Client: One glutamate stands out on a strand of my target, P2 phage tail completion protein R, because its charge lies right beside a patch of hydrophobic side chains.

The target sequence is: MSLLDSLTVFVRSNMPERAMEGFDSLMDEVRFVPAARDLGAGQYRLAIMHYTVTLEWARFPYRVCDPQLVMALLLAWYMSEAAPAMGSINTDYELPEIDVEKLDEETAIVLVTGSLAEPLDLTEDPQGQIPLDGRRWRLAKSSVWVAEHATLFFGSGDGTWPVQSEVS

My starting minibinder, 69 residues long, is: SVEYLVDQLKAVLKKFPDSKEAIRLFRILVKLRRMRRRNGGKDPEVERAIEATRILVMELVREKEAEAQ

In silico complex, binder last:
Amino acid sequence: MSLLDSLTVFVRSNMPERAMEGFDSLMDEVRFVPAARDLGAGQYRLAIMHYTVTLEWARFPYRVCDPQLVMALLLAWYMSEAAPAMGSINTDYELPEIDVEKLDEETAIVLVTGSLAEPLDLTEDPQGQIPLDGRRWRLAKSSVWVAEHATLFFGSGDGTWPVQSEVS
Amino acid sequence: SVEYLVDQLKAVLKKFPDSKEAIRLFRILVKLRRMRRRNGGKDPEVERAIEATRILVMELVREKEAEAQ
């Protein structure tokens, strides 16, 4: 699970469901720092991936959920998850920036912008999709892109993916 | 001004809170406002990006005004 996925799950798990309408999380401005290194045991570090995270609430209900809760959750997650993970790859973390813009007497737009970095590692797999140096590899971390109304899983070696409809 | 564009996007989002284009433009505009503050308005690329964003904002406003009728 990527750091962005972990953050997204953490926010969804600790915010009231009503506050999560109009919420989205985005990865942006992705860049790679070369790190091409054999880690042993069929593991290979291809790069360090740096990216911008944006969390957005288009309709944050500030009368029933304090925006300071968002700030506190972000700080808690950064200190407990981002700092150790990025420290393990010798990358300093920066605290995110938060913008709150009231729309009316009930709602605001809340934008969170931060930076994350994590390794892009490969696991040797004869049936993997990634050819490199005469061998085949798969991503060491599985990423699950969760659309607001569907969940995709990698469930077979032939690339077939299950799709679930969201009940709304 | 940038603040005028922010107010225009807020007005769109009040009526059309699910507009992904409006929230995307709002996000871009907030970032450009921050960049302009840091460079004191002296970066021509930031100024060009603000102008390009203004064009897109005003087009969206016209489209949403038409939808509201």

Consultant: That is target E101. Together with E97 and D99 it forms an acidic row next to L103, I109 and L111, and two binder helices lie against this surface. Every structure and change in binding discussed here is a computed prediction, not a measurement.

Client: The first step is K10E. On binder helix 1, K10 forms a salt bridge with target E101 and rests against L103. Does the change improve or worsen predicted binding?

Consultant: It worsens it greatly, and no reliable bound arrangement emerges. Placing a negative charge next to E101 probably turns attraction into repulsion. The start remains the parent sequence, meaning the best design so far, on which each step is made.

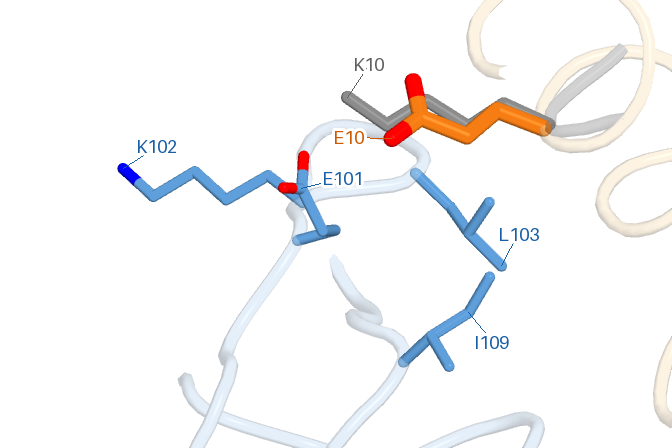
K10E laid onto the earlier pose near target E101 and L103, with the old side chain gray, the new one orange and target residues blue. Each close-up shows one of several predicted models, with close polar atoms joined by dashes; a bond that most other predictions lack is treated as absent in the text.

Client: On binder helix 2, F26 touches target E101, I109 and L111. Is F26V predicted to be a poorer binder than the parent sequence?

Consultant: No, an equivalent one. Valine reaches only I109, which suggests that the ring's other contacts add little overall. The parent sequence keeps F26.

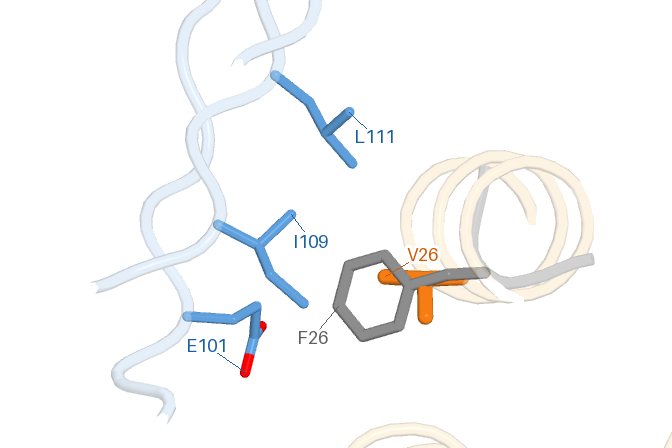
F26V with target E101, I109 and L111.

Client: Binder K31, also on helix 2, pairs with target E29. Is K31L expected to bind more strongly or more weakly?

Consultant: Neither, it is about on par. The binder shifts and leucine settles against target T113, perhaps offsetting the lost salt bridge. K31 stays.

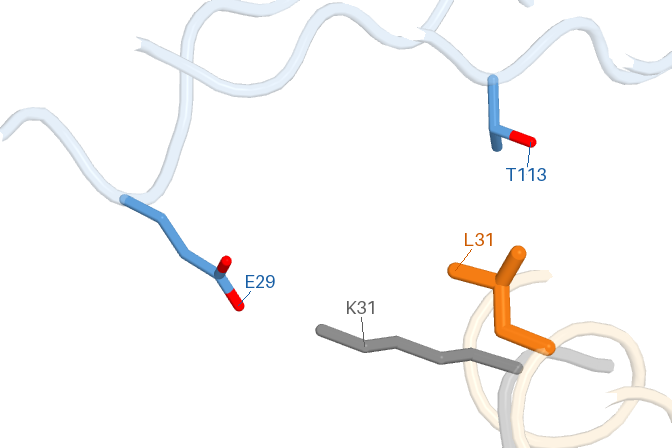
K31L with target E29 and T113.

Client: On helix 1, binder K14 leans on target L103 and hydrogen bonds to its backbone. What does K14R do to predicted binding?

Consultant: It improves it, so R14 joins the parent sequence. Arginine makes the same contacts, which leaves the gain unexplained, though its broad guanidinium group may suit that backbone better.

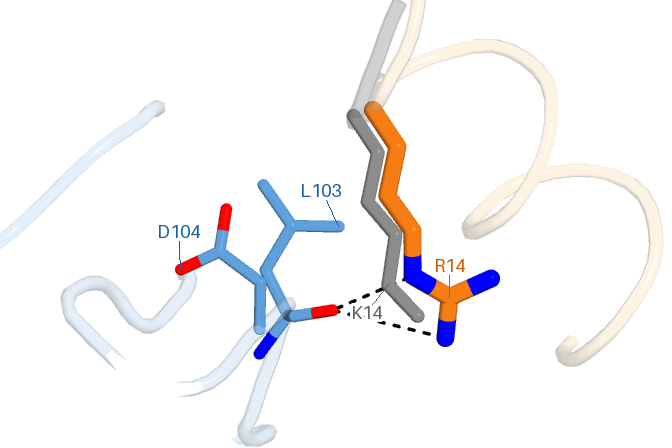
K14R with target L103 and D104.

Client: On binder helix 2, R33 bridges to target E101, and R34 to E97 and D99. Do R33D and R34Y together make a poorer binder?

Consultant: Yes, the prediction is poorer, and both are dropped. Neither new residue holds a steady contact, and binder R38 loses its bridge to E97. Removing positive charge opposite the acidic row is the likely cause, but the two effects cannot be separated.

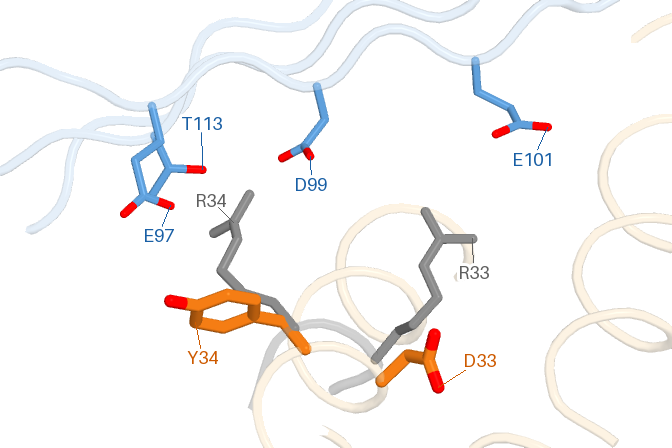
R33D and R34Y with target E97, D99 and E101.

Client: Binder F26 lies across target E101, I109 and L111. Can you tell me whether F26H improves or worsens predicted binding?

Consultant: It worsens it, so F26 remains. Histidine touches only I109, and the binder shifts: its K31 swaps target E29 for D28, and its P17 backbone hydrogen bonds to target R59. Valine loses the same contacts at no clear cost, so the trouble is probably a polar ring on a hydrophobic patch.

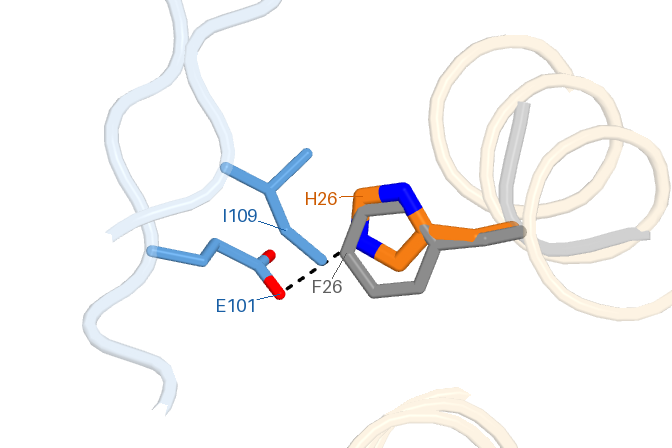
F26H with target E101 and I109, the old binder laid onto the new pose.

Client: Binder K20, early in helix 2, only grazes target D24. Is K20L stronger or weaker in the model?

Consultant: Weaker, so K20 stays. Leucine finds no lasting partner, although binder P17 now meets target R59. Even a loosely placed lysine may offer useful attraction to a nearby acid.

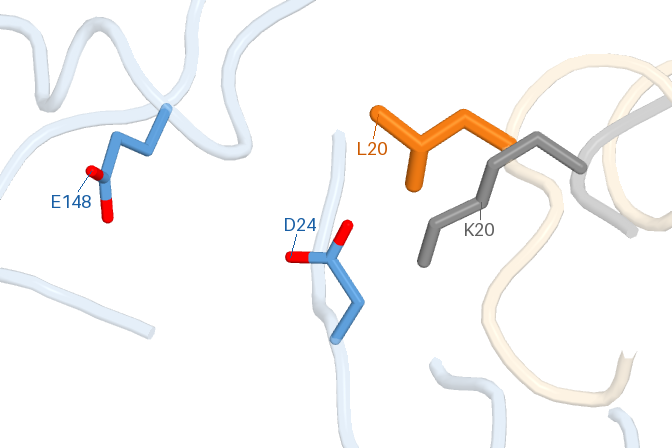
K20L with target D24 and E148.

Client: The next step combines L13K and R14W on binder helix 1, where both old residues lie against target L103 and R14 also bonds to its backbone. Does that help or hurt?

Consultant: It hurts predicted binding badly, leaving no dependable pose, and neither is kept. Lysine puts charge at a hydrophobic contact, while bulky tryptophan may forfeit the backbone hydrogen bond. Either or both could be responsible.

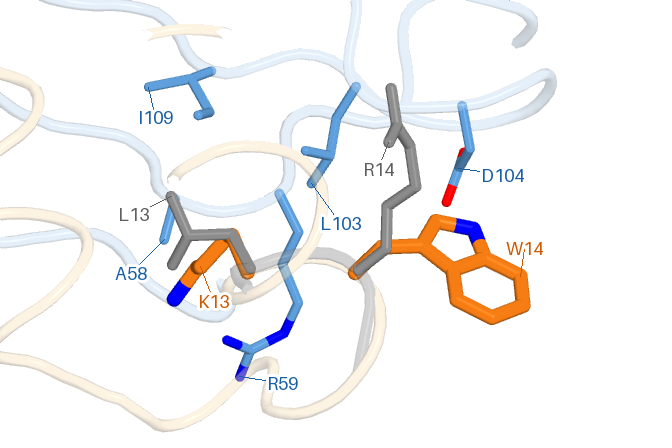
L13K and R14W laid onto the earlier pose near target A58, R59, L103 and I109.

Client: Back at binder F26, which contacts target E101, I109 and L111, is F26W a poorer binder?

Consultant: Yes, it is predicted to be poorer and is set aside. Tryptophan retains E101 and I109 but loses L111, while binder P17 gains contact with target R59. The larger ring may fit this patch awkwardly.

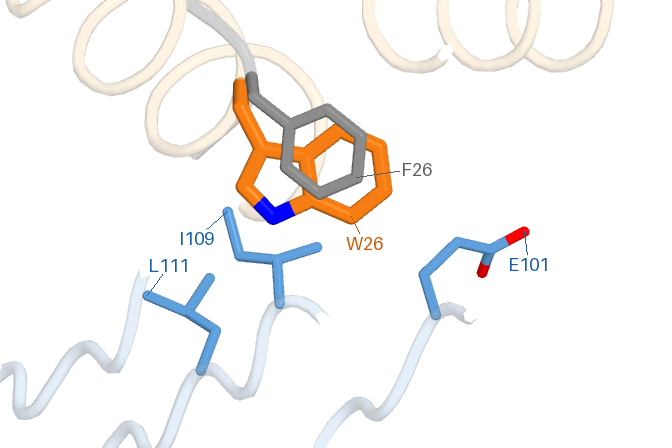
F26W with target E101, I109 and L111.

Client: Now take R24M with R33K, on helix 2. Binder R24 has no steady partner, and R33 pairs with target E101. Stronger or weaker?

Consultant: Neither, computed binding is about level, so the parent sequence stands. Neither new residue engages the target steadily, and binder V30 leaves target D99. Meanwhile binder V6 meets E101, and the P17 backbone hydrogen bonds to target R59. The R33 bridge therefore seems dispensable, or at least replaceable.

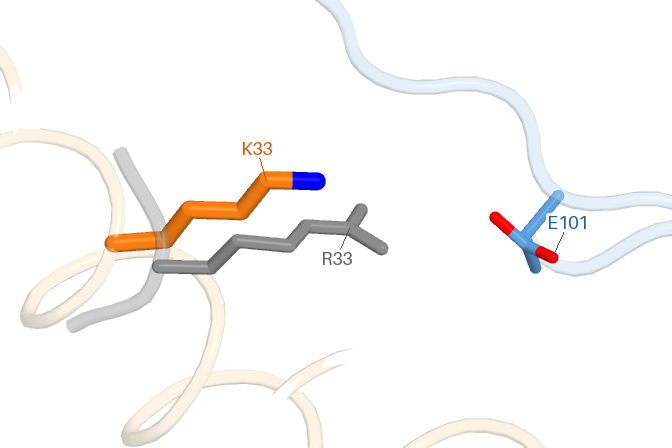
R33K with target E101.

Client: What about V6L together with F26V? On helix 1, binder V6 makes no steady contact, while F26 covers target E101, I109 and L111.

Consultant: Predicted binding improves, and both changes carry forward. L6 just brushes E101, and V26 touches I109. Binder R33 adds a bridge to target D99, and the P17 backbone bonds to target R59. Since F26V alone is neutral in an earlier parent sequence, leucine or the combination may account for the gain.

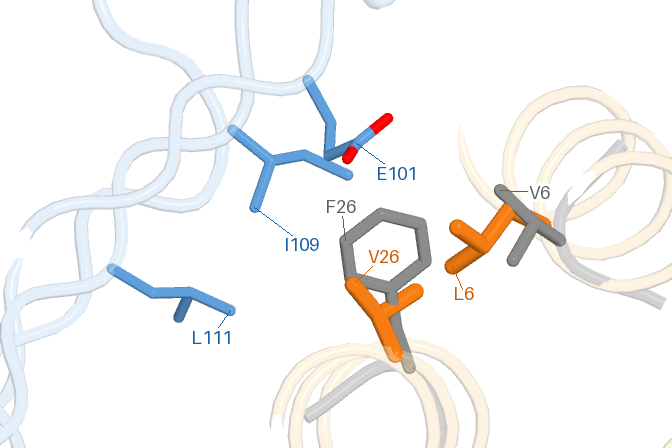
V6L and F26V with target E101, I109 and L111.

Client: Binder R34 lies against target E97 and bridges to both E97 and D99. Is R34K expected to be a poorer binder?

Consultant: No, a better one, and K34 is adopted. Lysine keeps both bridges and now rests on D99, while binder R33 gives up its own bridge to D99. The shorter side chain may place its charge more comfortably between the two acids.

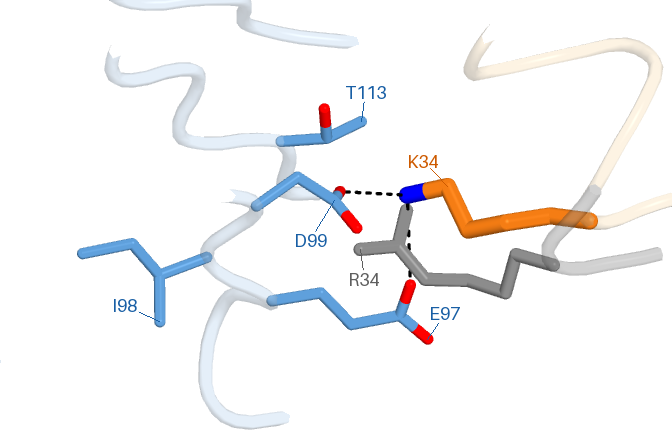
R34K with target E97 and D99.

Client: On helix 2, binder V30 sits against target D99 and L111, and R33 pairs with E101. Is V30W with R33Y stronger or weaker?

Consultant: Much weaker in the model, so both are discarded. Tryptophan touches D99 but not L111, tyrosine has no steady partner, and binder R38 loses target E97. New contacts from binder L6, L13 and R27 do not make up for it. Crowding and lost charge are both plausible causes.

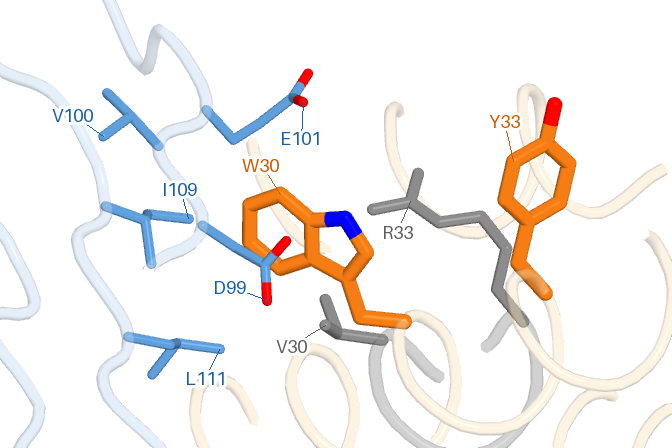
V30W and R33Y with target D99, E101 and L111.

Client: Binder K34 bridges target E97 and D99. Does K34Y alone improve or worsen predicted binding?

Consultant: It worsens it sharply, and K34 stays. Tyrosine lies on E97 without either bridge, the binder shifts, and its R38 also loses E97, although R27 gains target T54. This single change points to a need for positive charge at position 34.

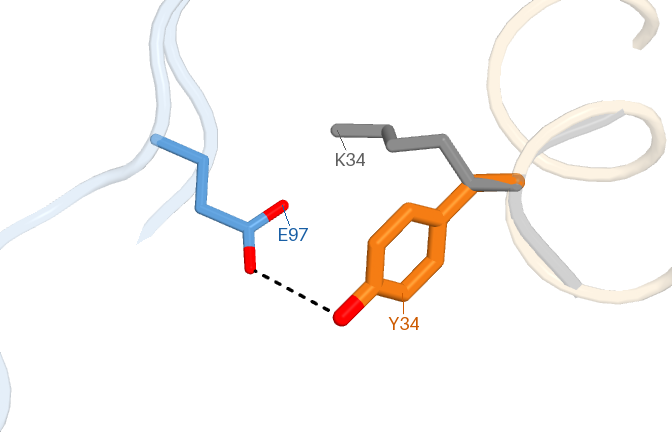
K34Y with target E97, the old binder laid onto the new pose.

Client: Binder K10 has its salt bridge to target E101 and its contact with L103. Is K10Y a poorer binder?

Consultant: Yes, far poorer by prediction, so K10 remains. Tyrosine hydrogen bonds to E101 and touches L103 and I109, yet the charge pair is gone. Taken with K10E, this suggests that added packing cannot replace the positive charge here.

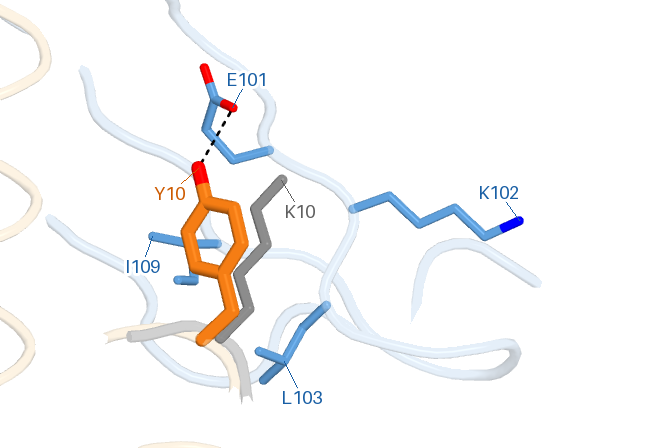
K10Y with target E101, L103 and I109.

Client: Binder V30 touches target D99 and L111. Is V30I modelled as stronger or weaker?

Consultant: Neither, it roughly matches the parent sequence, which keeps valine. Isoleucine has the same partners, so its extra carbon seems tolerated without adding anything.

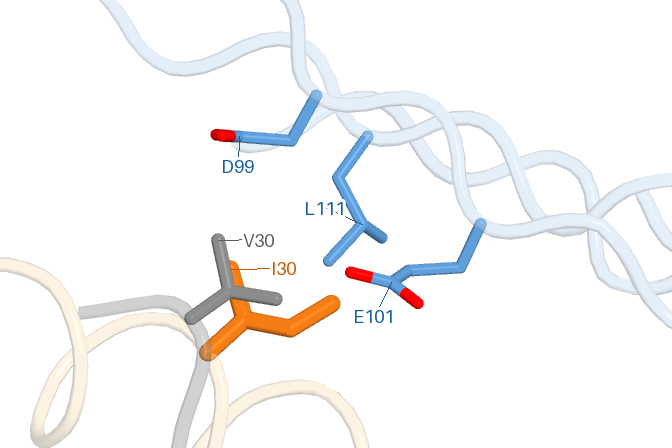
V30I with target D99, E101 and L111.

Client: And how does V30T, at that same contact with D99 and L111, affect predicted binding?

Consultant: It worsens it, and V30 stays. Threonine keeps both partners, while binder R27 trades target L111 for T54. Threonine is close to valine in size, so the likely cost is a polar hydroxyl beside hydrophobic L111.

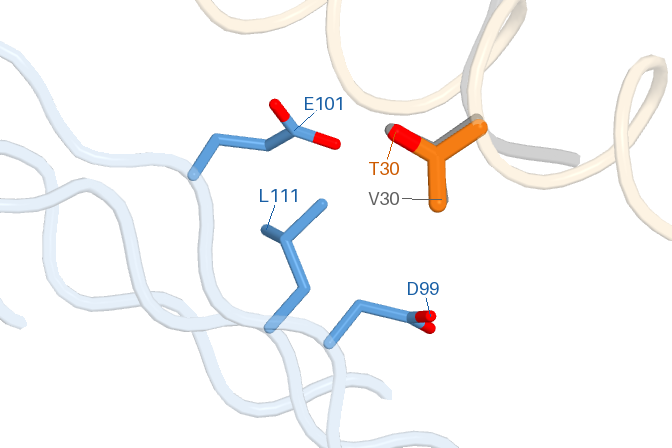
V30T with target D99, E101 and L111.

Client: On helix 2, binder I23 nestles against target E56, A58 and I109. Is I23M predicted to be a poorer binder?

Consultant: No, a better one, and M23 is kept. Its partners are unchanged, so the contacts do not explain the gain. Flexible, unbranched methionine may simply fit them more easily.

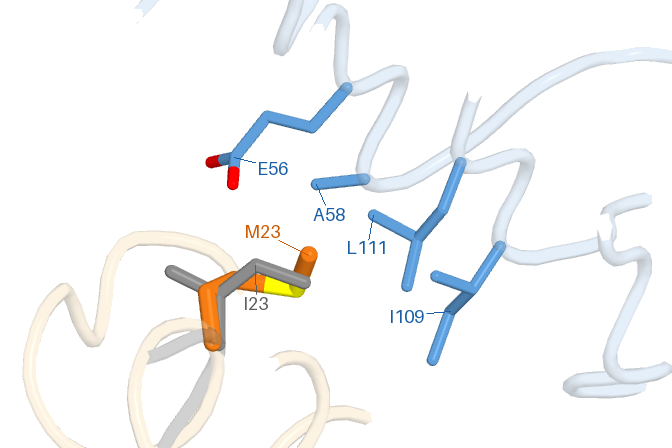
I23M with target E56, A58 and I109, the old binder laid onto the new pose.

Client: Which design comes out best overall?

Consultant: The one carrying V6L, K14R, I23M, F26V and R34K. It is predicted to bind far better than the start, with a confidently modelled interface.

Its sequence is: SVEYLLDQLKAVLRKFPDSKEAMRLVRILVKLRKMRRRNGGKDPEVERAIEATRILVMELVREKEAEAQ

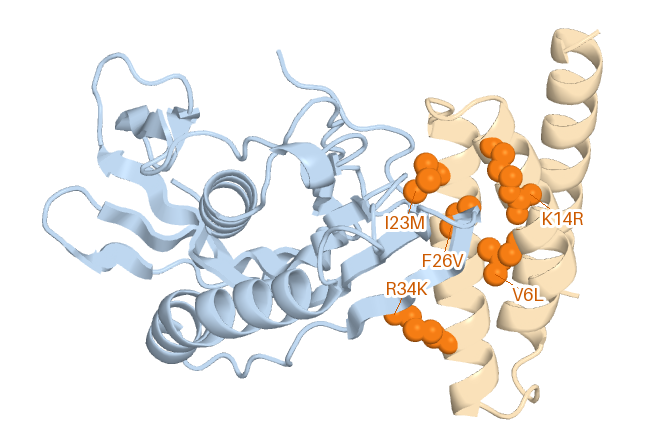
The whole final complex, with the target pale blue, the binder pale orange and side chains that differ from the start as orange spheres.

Client: So what does this target want from a binder?

Consultant: The predictions favor positive charges around a compact hydrophobic center. The clearest cases are lysine at binder position 10, facing target E101, and at 34, facing E97 and D99. Binder K20, R27, K31, R33 and R38 pair with target D24, E56, E29, E101 and E97 respectively, though the bridges from 31 and 33 look negotiable. Arginine suits position 14, at the backbone of target L103, while binder loop residues P17 and D18 hold target R59.

In the center, the predictions favor methionine at 23, valine at 26 when accompanied by leucine at 6, and valine or isoleucine at 30. They argue against an acid at 10, tyrosine at 10 or 34, leucine at 20, histidine or tryptophan at 26, and a polar side chain such as threonine at 30.